# Nanobody substitutions at the strands and C-terminal helix of an 8-oxo-dGTP diphosphatase

The binder covered a surface of Thermoplasmata 8-oxo-dGTP diphosphatase where β-strands lie beside the C-terminal helix and its short tail. This surface combined aliphatic side chains, charged residues and accessible backbone groups.

Target sequence: MRRVTAAVAVKGGRVLLARRREGDEMGGYWEFPGGEVEEGECDAGCLRREIREELGVSCSVLEKLGEFEDPEAGITLVAYLVDLPEEGYKLASHREVRWVYLARIERYQMPPLDREIVKKLRTLTRP

Starting nanobody (VHH) sequence: QVQLQESGGGLVQAGGSLRLSCAASGTIFNILRMGWYRQAPGKEREFVAAIVLYTPPIYADSVKGRFTISRDNAKNTVYLQMNSLKPEDTAVYYCAVIQNTESGSGDLLYWGQGTQVTVSS

In silico complex, binder last:
């Protein structure tokens, strides 16, 4: 199983999503920024590295939100809450980033595992 | 394997205030949500307030503006400040906590034993 991190930044009922460039099956999809954990790297180190590379900002890694598996793809997506700046991004690989209200997030096409993160957030935040 | 200890309940006059506390102890991996529910005699348990990680607190409409929930992460403790209490707030108040399993692949829900709040007119 490949281990992939996802950075979940939450501010005022909004989450930060990044839109993939065209060029593969998931081109144009919205995702939580992050990436594959490298050999010898911990989750938090991966998140700090990937956010710096992808968004050009630093982040603080907070609590783990959960782990989500896709056995057919051989992926474990591990989601962490993070704190990062609301602006000042320098995008390296994504075409766009956006702070999206969780209440309207279904308007955004997302990979299946990223949708599982959204599902967990919505379940945790309902009365 | 998580124990929840509620405190702070009691008898108070209408218009008064109480502060409830709930401390989580035992085997703690990663607490995702801490909240309060209440149940009056003969009624179904109802949601009061919750804190989910670093999101804004959630309140039932009936308590907005009067109750304030807060969390001390270092102590794994959640508080409920109840102001402008009404006889209708009389109930057993339960603390509820959700945390990840050790692996992080699932969640576990824990309930406290409850603390009585009685608001006299």
């Amino acid at each position: 199983m490949r281990r992939v991190t996802a950075a979940v930044a939450v501010k005022g009922g909004r989450v930060l999503l990044a839109r993939r460039r065209e060029g593969d099956e998931m081109g144009g999809y919205w995702e939580f920024p992050g990436g594959e954990v490298e050999e010898g790297e911990c989750d938090a180190g991966c998140l700090r590295r990937e956010i710096r590379e992808e968004l050009g900002v630093s982040c603080s890694v907070l609590e783990k939100l959960g782990e989500f598996e896709d056995p057919e793809a051989g992926i474990t997506l591990v989601a962490y809450l993070v704190d990062l700046p609301e602006e000042g991004y320098k995008l390296a690989s994504h075409r766009e980033v956006r702070w999206v209200y969780l209440a309207r997030i279904e308007r955004y096409q997302m990979p299946p595992l990223d949708r599982e993160i959204v599902k967990k957030l919505r379940t945790l935040t309902r009365p | 394997q998580v124990q929840l200890q509620e405190s702070g309940g009691g008898l108070v006059q209408a218009g008064g205030s109480l502060r409830l506390s709930c401390a989580a102890s035992g085997t703690i991996f990663n607490i995702l949500r801490m909240g309060w529910y209440r149940q009056a005699p003969g009624k179904e348990r109802e949601f009061v307030a919750a804190i989910v990680l670093y999101t804004p607190p959630i309140y039932a409409d009936s308590v907005k503006g009067r109750f304030t929930i807060s969390r001390d992460n270092a102590k794994n403790t959640v508080y409920l400040q109840m102001n402008s209490l009404k006889p209708e707030d009389t109930a057993v108040y339960y603390c509820a906590v959700i945390q990840n399993t050790e692996s992080g692949s699932g969640d576990l829900l824990y309930w406290g034993q409850g603390t009585q709040v009685t608001v006299s007119s």

Residues are numbered sequentially along each chain, not by an antibody scheme. All structures and binding effects described here were computed, and none was measured. In each trial, a script altered the parent, meaning the best nanobody at that point.

## CDR contacts with the helix and strands

Trial 1 introduced L32V in CDR1, and by the model's reckoning the variant was a weaker binder than the parent. Both side chains rested against target L124 in the helix, but the shorter valine probably filled the space less completely. L32 was retained.

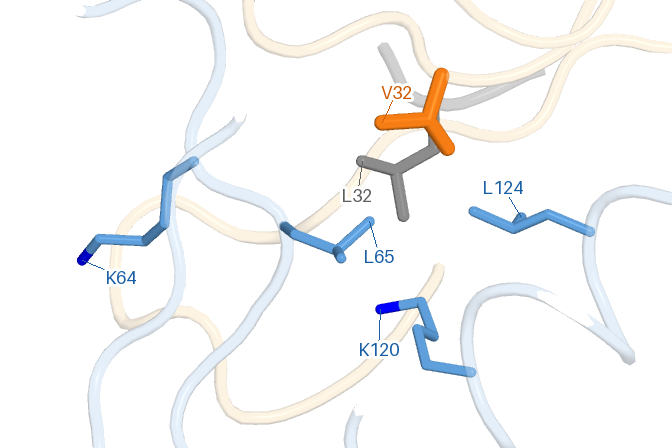
L32V near target K64, L65, K120 and L124, with the old side chain gray, the new one orange and target residues blue. Throughout, dashed lines are the polar contacts of just the one model drawn; the text goes by what most predictions agree on, which may be fewer bonds.

Trial 2 combined Y54R in CDR2 with N100I in CDR3, and the predicted hold on the target was firmer than the parent's. R54 preserved the tyrosine's contacts with target L62 and L81 and replaced its hydrogen bond to target E63 with a salt bridge. Position 100 exchanged a hydrogen bond to the backbone of target L65 for packing against target K64, while binder L53 lost contact with target L81. Charge pairing and nonpolar packing could each have helped, but their effects were not separated. Both substitutions were carried forward.

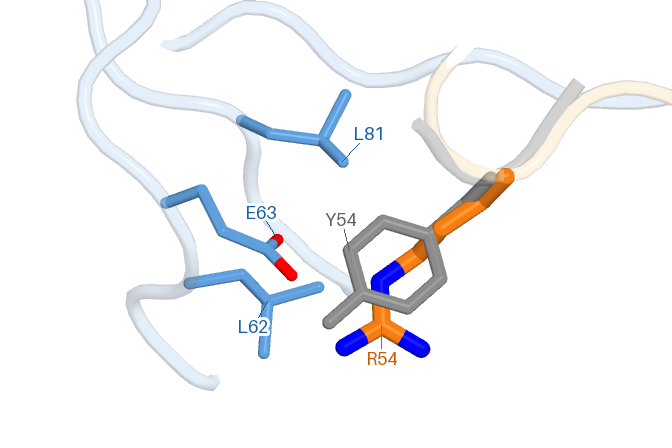
Y54R beside target L62, E63 and L81.

With P56L in CDR2, trial 3, the hold was predicted to tighten. Proline had made no persistent contact, whereas leucine brushed target V10, G13 and T125. Binder L53 also regained target L81, and R54 added packing against target E63. Since the leucine's own contacts were faint, removing the rigid proline may have helped by letting the loop settle. This variant became the parent.

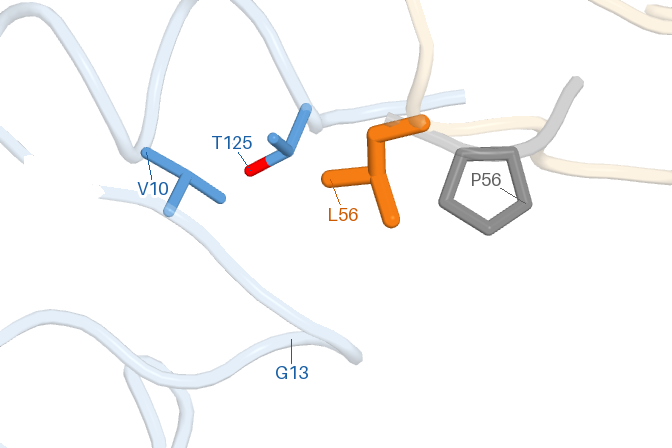
P56L with target V10, G13 and T125.

For the binder carrying R33E in CDR1, trial 4, computed association was strongly disfavored relative to the parent. R33 had hydrogen-bonded to the backbone of target L124 and R126, where the helix ends, and the variant could not be placed reliably. Glutamate cannot donate hydrogen bonds to backbone carbonyls as arginine can, which offered a likely explanation. R33 was kept.

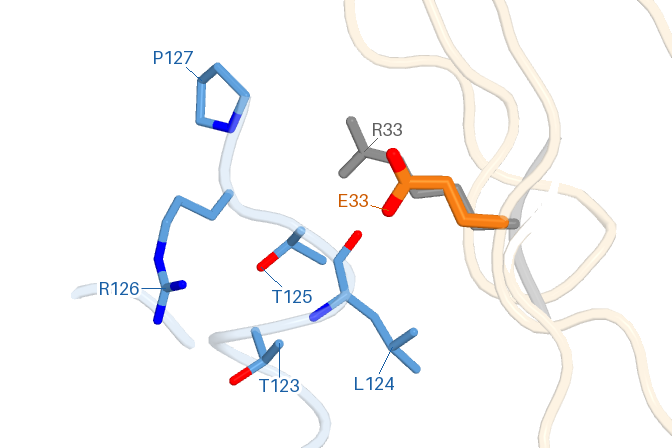
R33E near target T123 to P127, with the variant superimposed on the parent's pose.

Trial 5 tested L32F, which the model rated a much weaker binder than the parent. L32 now bridged target L65 and L124, whereas phenylalanine yielded no dependable binding geometry. Together with the valine result, this suggested a space matched to leucine in size and shape, and the parent was unchanged.

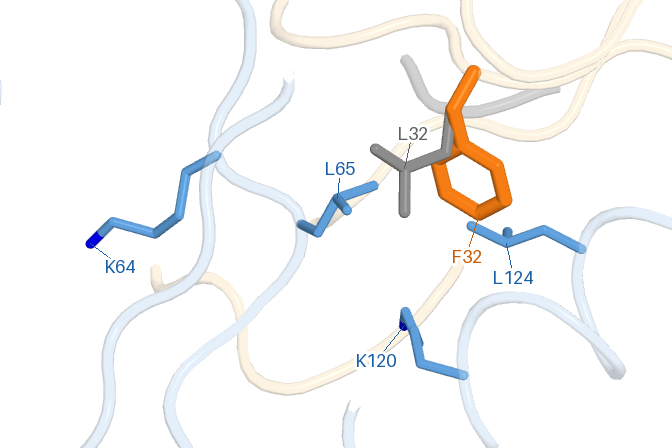
L32F among target K64, L65, K120 and L124.

Trial 6 paired N30Y in CDR1 with S105I in CDR3, and the modelled hold was far looser than the parent's. Tyrosine lay against target E63, as asparagine had, while position 105 lost its slight contact with target E67. The binder moved on the target, breaking the contacts of L53 with target L81 and the packing of R54 against target E63. Added bulk at either position might have displaced it. Neither substitution was kept.

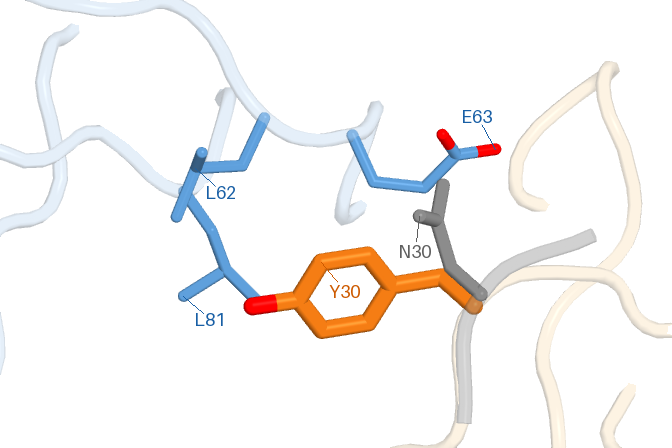
N30Y beside target L62, E63 and L81, with the parent superimposed on the new pose.

When R54Y and L56I were both present in CDR2, in trial 7, the hold was expected to loosen greatly. Y54 hydrogen-bonded to target E63 and still met target L81, but lacked the salt bridge and the contact with target L62. I56 settled against target V10 alone. New contacts appeared, including binder L53 with target V10, while binder I98 and I100 left target L124 and K64, respectively. The losses apparently outweighed the gains, though neither substitution could be singled out, and both were discarded.

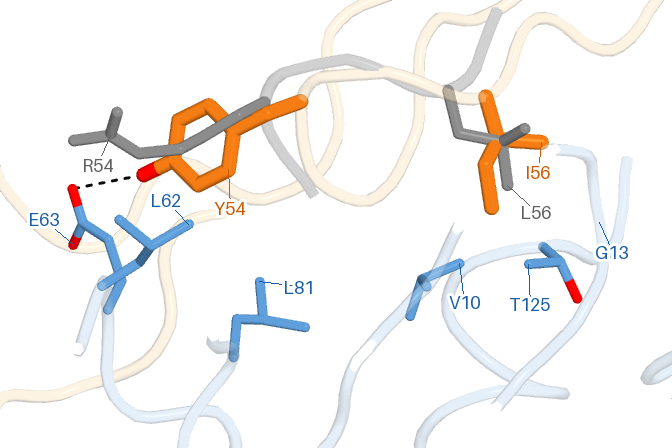
R54Y and L56I with target V10, G13, L62, E63, L81 and T125.

Trial 8 combined R54I with I100E, and predicted association was about on par with the parent. I54 lay against target E63 and formed a backbone hydrogen bond with it in place of the salt bridge, while E100 made no lasting contact. The binder adopted a different position, in which L53 traded target L81 for E63 and L124, T55 reached target L62, and I98 left target L124. This rearrangement may have offset the losses, suggesting that arginine at 54 was not indispensable. The parent was retained.

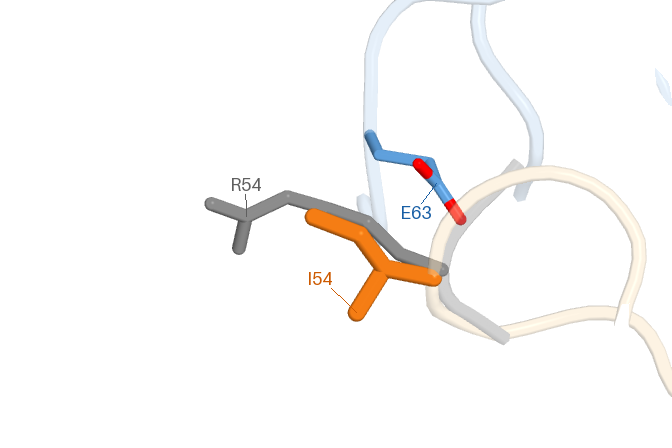
R54I beside target E63, with the parent superimposed on the new pose.

Trial 9 introduced R33H, and by the model's estimate the variant bound far more weakly than the parent. No reliable arrangement of the complex emerged. Histidine can donate a hydrogen bond, but it was probably too short to reproduce the arginine's bonds to the backbone of target L124 and R126. R33 remained.

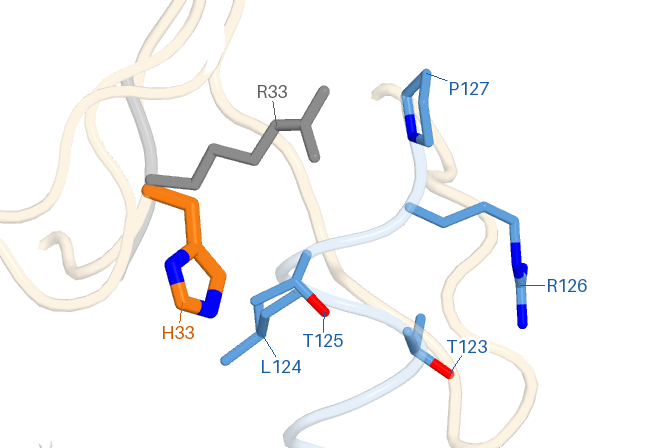
R33H near target T123 to P127, with the variant overlaid on the parent's pose.

In trial 10, L53W in CDR2 gave a looser predicted hold than the parent's. Leucine had contacted only target L81, whereas tryptophan also reached target V10, L65, L121 and T125. However, the neighboring binder R54 lost target L81. The large ring may have crowded the loop, so that broader hydrophobic contact brought no net benefit. L53 was kept.

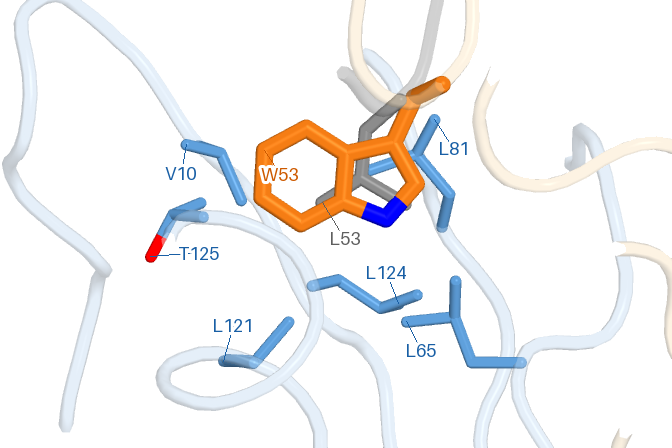
L53W among target V10, L65, L81, L121, L124 and T125.

## CDR1 and CDR3 along the strand edge

With N30G, trial 11, the hold was predicted to tighten. Asparagine had pressed against target E63, which glycine only grazed. No new contact explained the gain, although removing the side chain may have relieved crowding or allowed a more favorable backbone conformation. This variant became the parent.

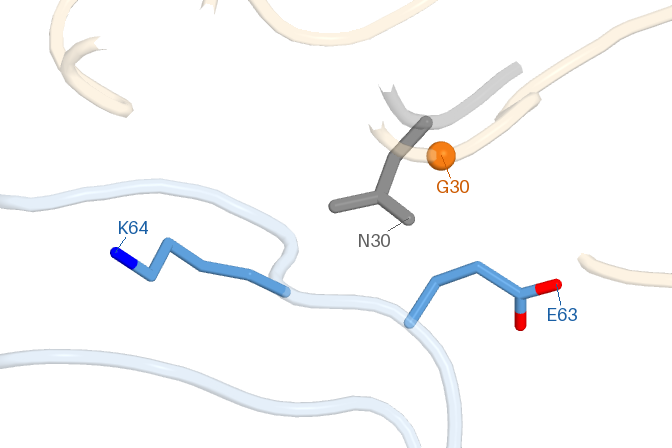
N30G beside target E63 and K64.

For S105G in CDR3, trial 12, computed association was comparable to the parent's. Serine had only skimmed target E67, and glycine made no sustained contact, so this side chain appeared to contribute little. The substitution was not adopted.

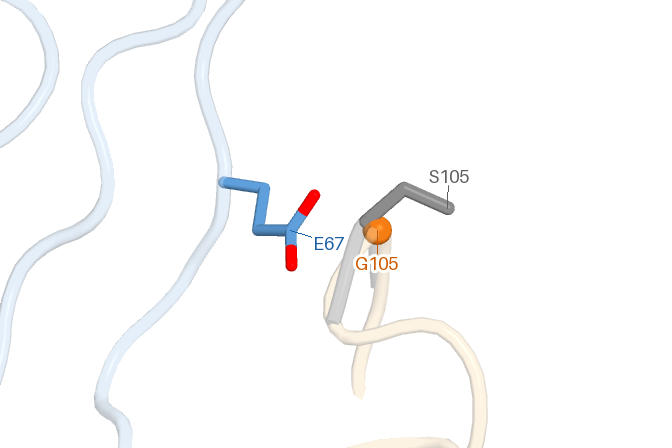
S105G near target E67.

Trial 13 tested S103N, also in CDR3, and the model judged it about as good a binder as the parent. Serine had lightly touched target K64 and E67, and asparagine grazed only the latter. This peripheral position apparently tolerated either small polar residue, and S103 was retained.

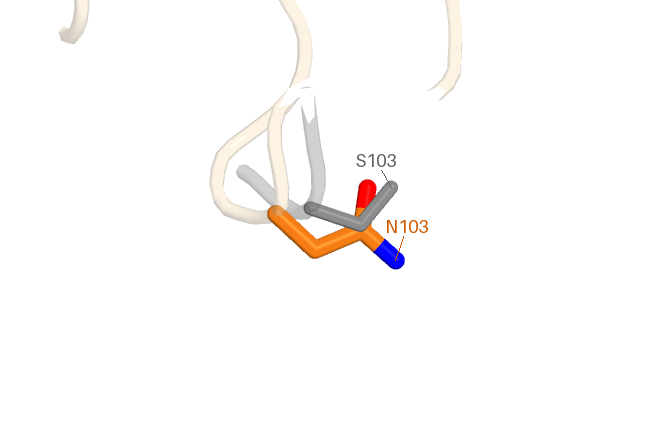
S103N, with no target residue close enough to be drawn.

## The helix end and the neighboring strands

Trial 14 introduced R33I, and the predicted hold was much looser than the parent's. Isoleucine rested against target L124 but could not form the side-chain hydrogen bonds to the backbone of target L124 and R126. Binder G30 gained a backbone hydrogen bond to target E63, and binder L53 and I58 reached target L124 and P127, respectively. These additions apparently could not replace the arginine's polar anchoring, and R33 was kept.

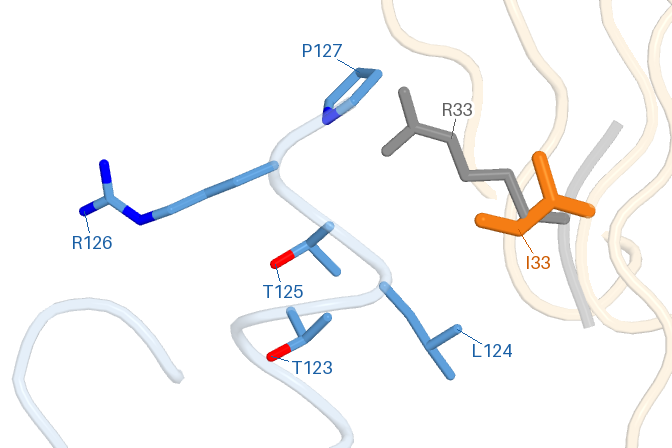
R33I beside target T123 to P127.

With R54F in CDR2 and G106K in CDR3, trial 15, the hold was expected to loosen sharply. Phenylalanine stayed against target E63 and L81 but lost the salt bridge and target L62. Glycine had lain just within reach of target K120, whereas lysine found no stable partner. A new backbone hydrogen bond from binder G30 to target E63 did not compensate. Lost charge pairing, or a positive charge introduced near target K120, could have been responsible. Neither substitution was kept.

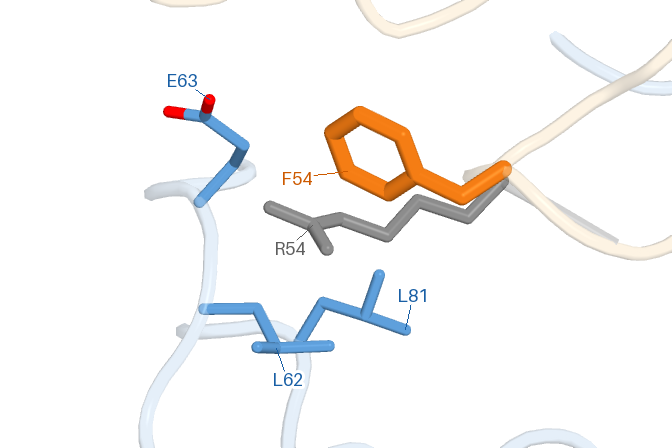
R54F beside target L62, E63 and L81.

Trial 16 repeated R33H, now in the parent containing G30, and predicted association was strongly disfavored. The arginine's bonds to the backbone of target L124 and R126 again gave way to a complex that could not be modelled with confidence. The nearby glycine thus did not make histidine acceptable, and R33 stayed.

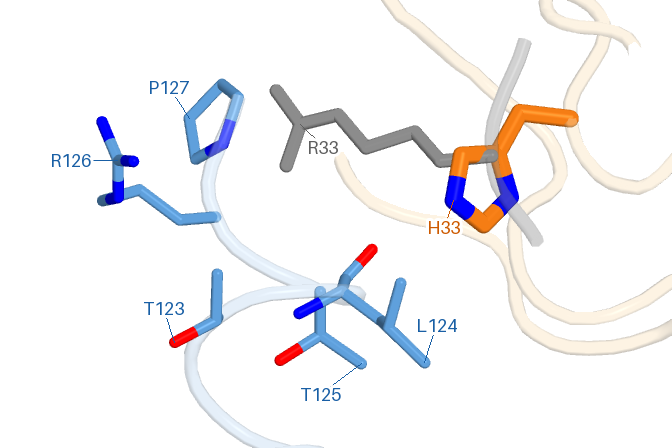
R33H near target T123 to P127.

Trial 17 tested G30L, which by the model's reckoning was a far weaker binder than the parent. Leucine made fuller contact with target E63, and binder framework residue Y37 reached target P127. However, binder L32 lost target L65, and R54 lost target L62 and L81. Bulk at position 30 seemed to disturb neighboring packing, consistent with the results for glycine and, less directly, tyrosine. G30 was retained.

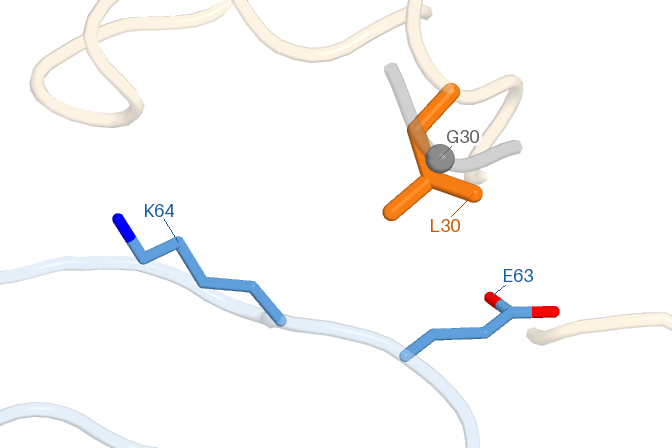
G30L beside target E63 and K64.

Trial 18 combined R54Y with I100Y, and the computed hold was looser than the parent's. Y54 again replaced the salt bridge to target E63 with a hydrogen bond and lost target L62. Y100 extended the isoleucine's contacts with target K64 and L65 to G66. Binder E102 gained a salt bridge with target K64 but approached the like-charged target E67, and binder G104 lost its backbone hydrogen bond to that residue. Either substitution could have caused the decline, and neither was carried forward.

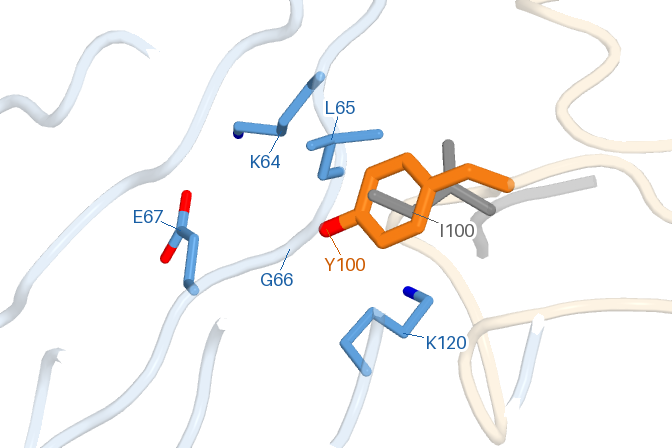
I100Y with target K64, L65, G66, E67 and K120.

## The complete interface

The best design was the variant from trial 11, carrying N30G, Y54R, P56L and N100I. It was predicted to bind far better than the starting nanobody, through a confidently modelled interface.

Final nanobody sequence: QVQLQESGGGLVQAGGSLRLSCAASGTIFGILRMGWYRQAPGKEREFVAAIVLRTLPIYADSVKGRFTISRDNAKNTVYLQMNSLKPEDTAVYYCAVIQITESGSGDLLYWGQGTQVTVSS

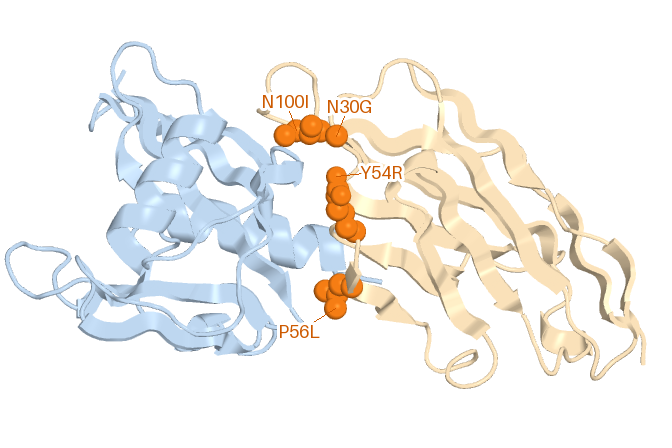
The final complex, with the target pale blue, the binder pale orange and side chains that differ from the start shown as orange spheres.

At the helix end, the predictions favored a long hydrogen-bond donor, binder R33, reaching the backbone of target L124 and R126. They also favored moderately sized aliphatic residues, with binder L32 between target L65 and L124 and binder L53 against target L81. Binder F47, V52, I58 and I98 covered target L124, T125 and P127, and binder D107 paired with target K120, but these binder positions were never varied.

Along the strands, the predictions favored glycine at binder position 30 and leucine over proline at 56. The preferred design placed R54 in a salt bridge with target E63 and I100 against target K64 and L65, with G104 bonded to the backbone of target E67. Positions 54 and 100 were only tested in pairs of substitutions, and I54 with E100 fared about as well. Binder positions 103 and 105 tolerated small changes.

The predictions argued against replacing binder R33, shortening or enlarging L32, and adding bulk at 30 or 53. Every variant that put an aromatic residue in place of R54 was also disfavored, although each carried a second substitution. Extra contacts were not predicted to help when they came at the expense of neighboring ones.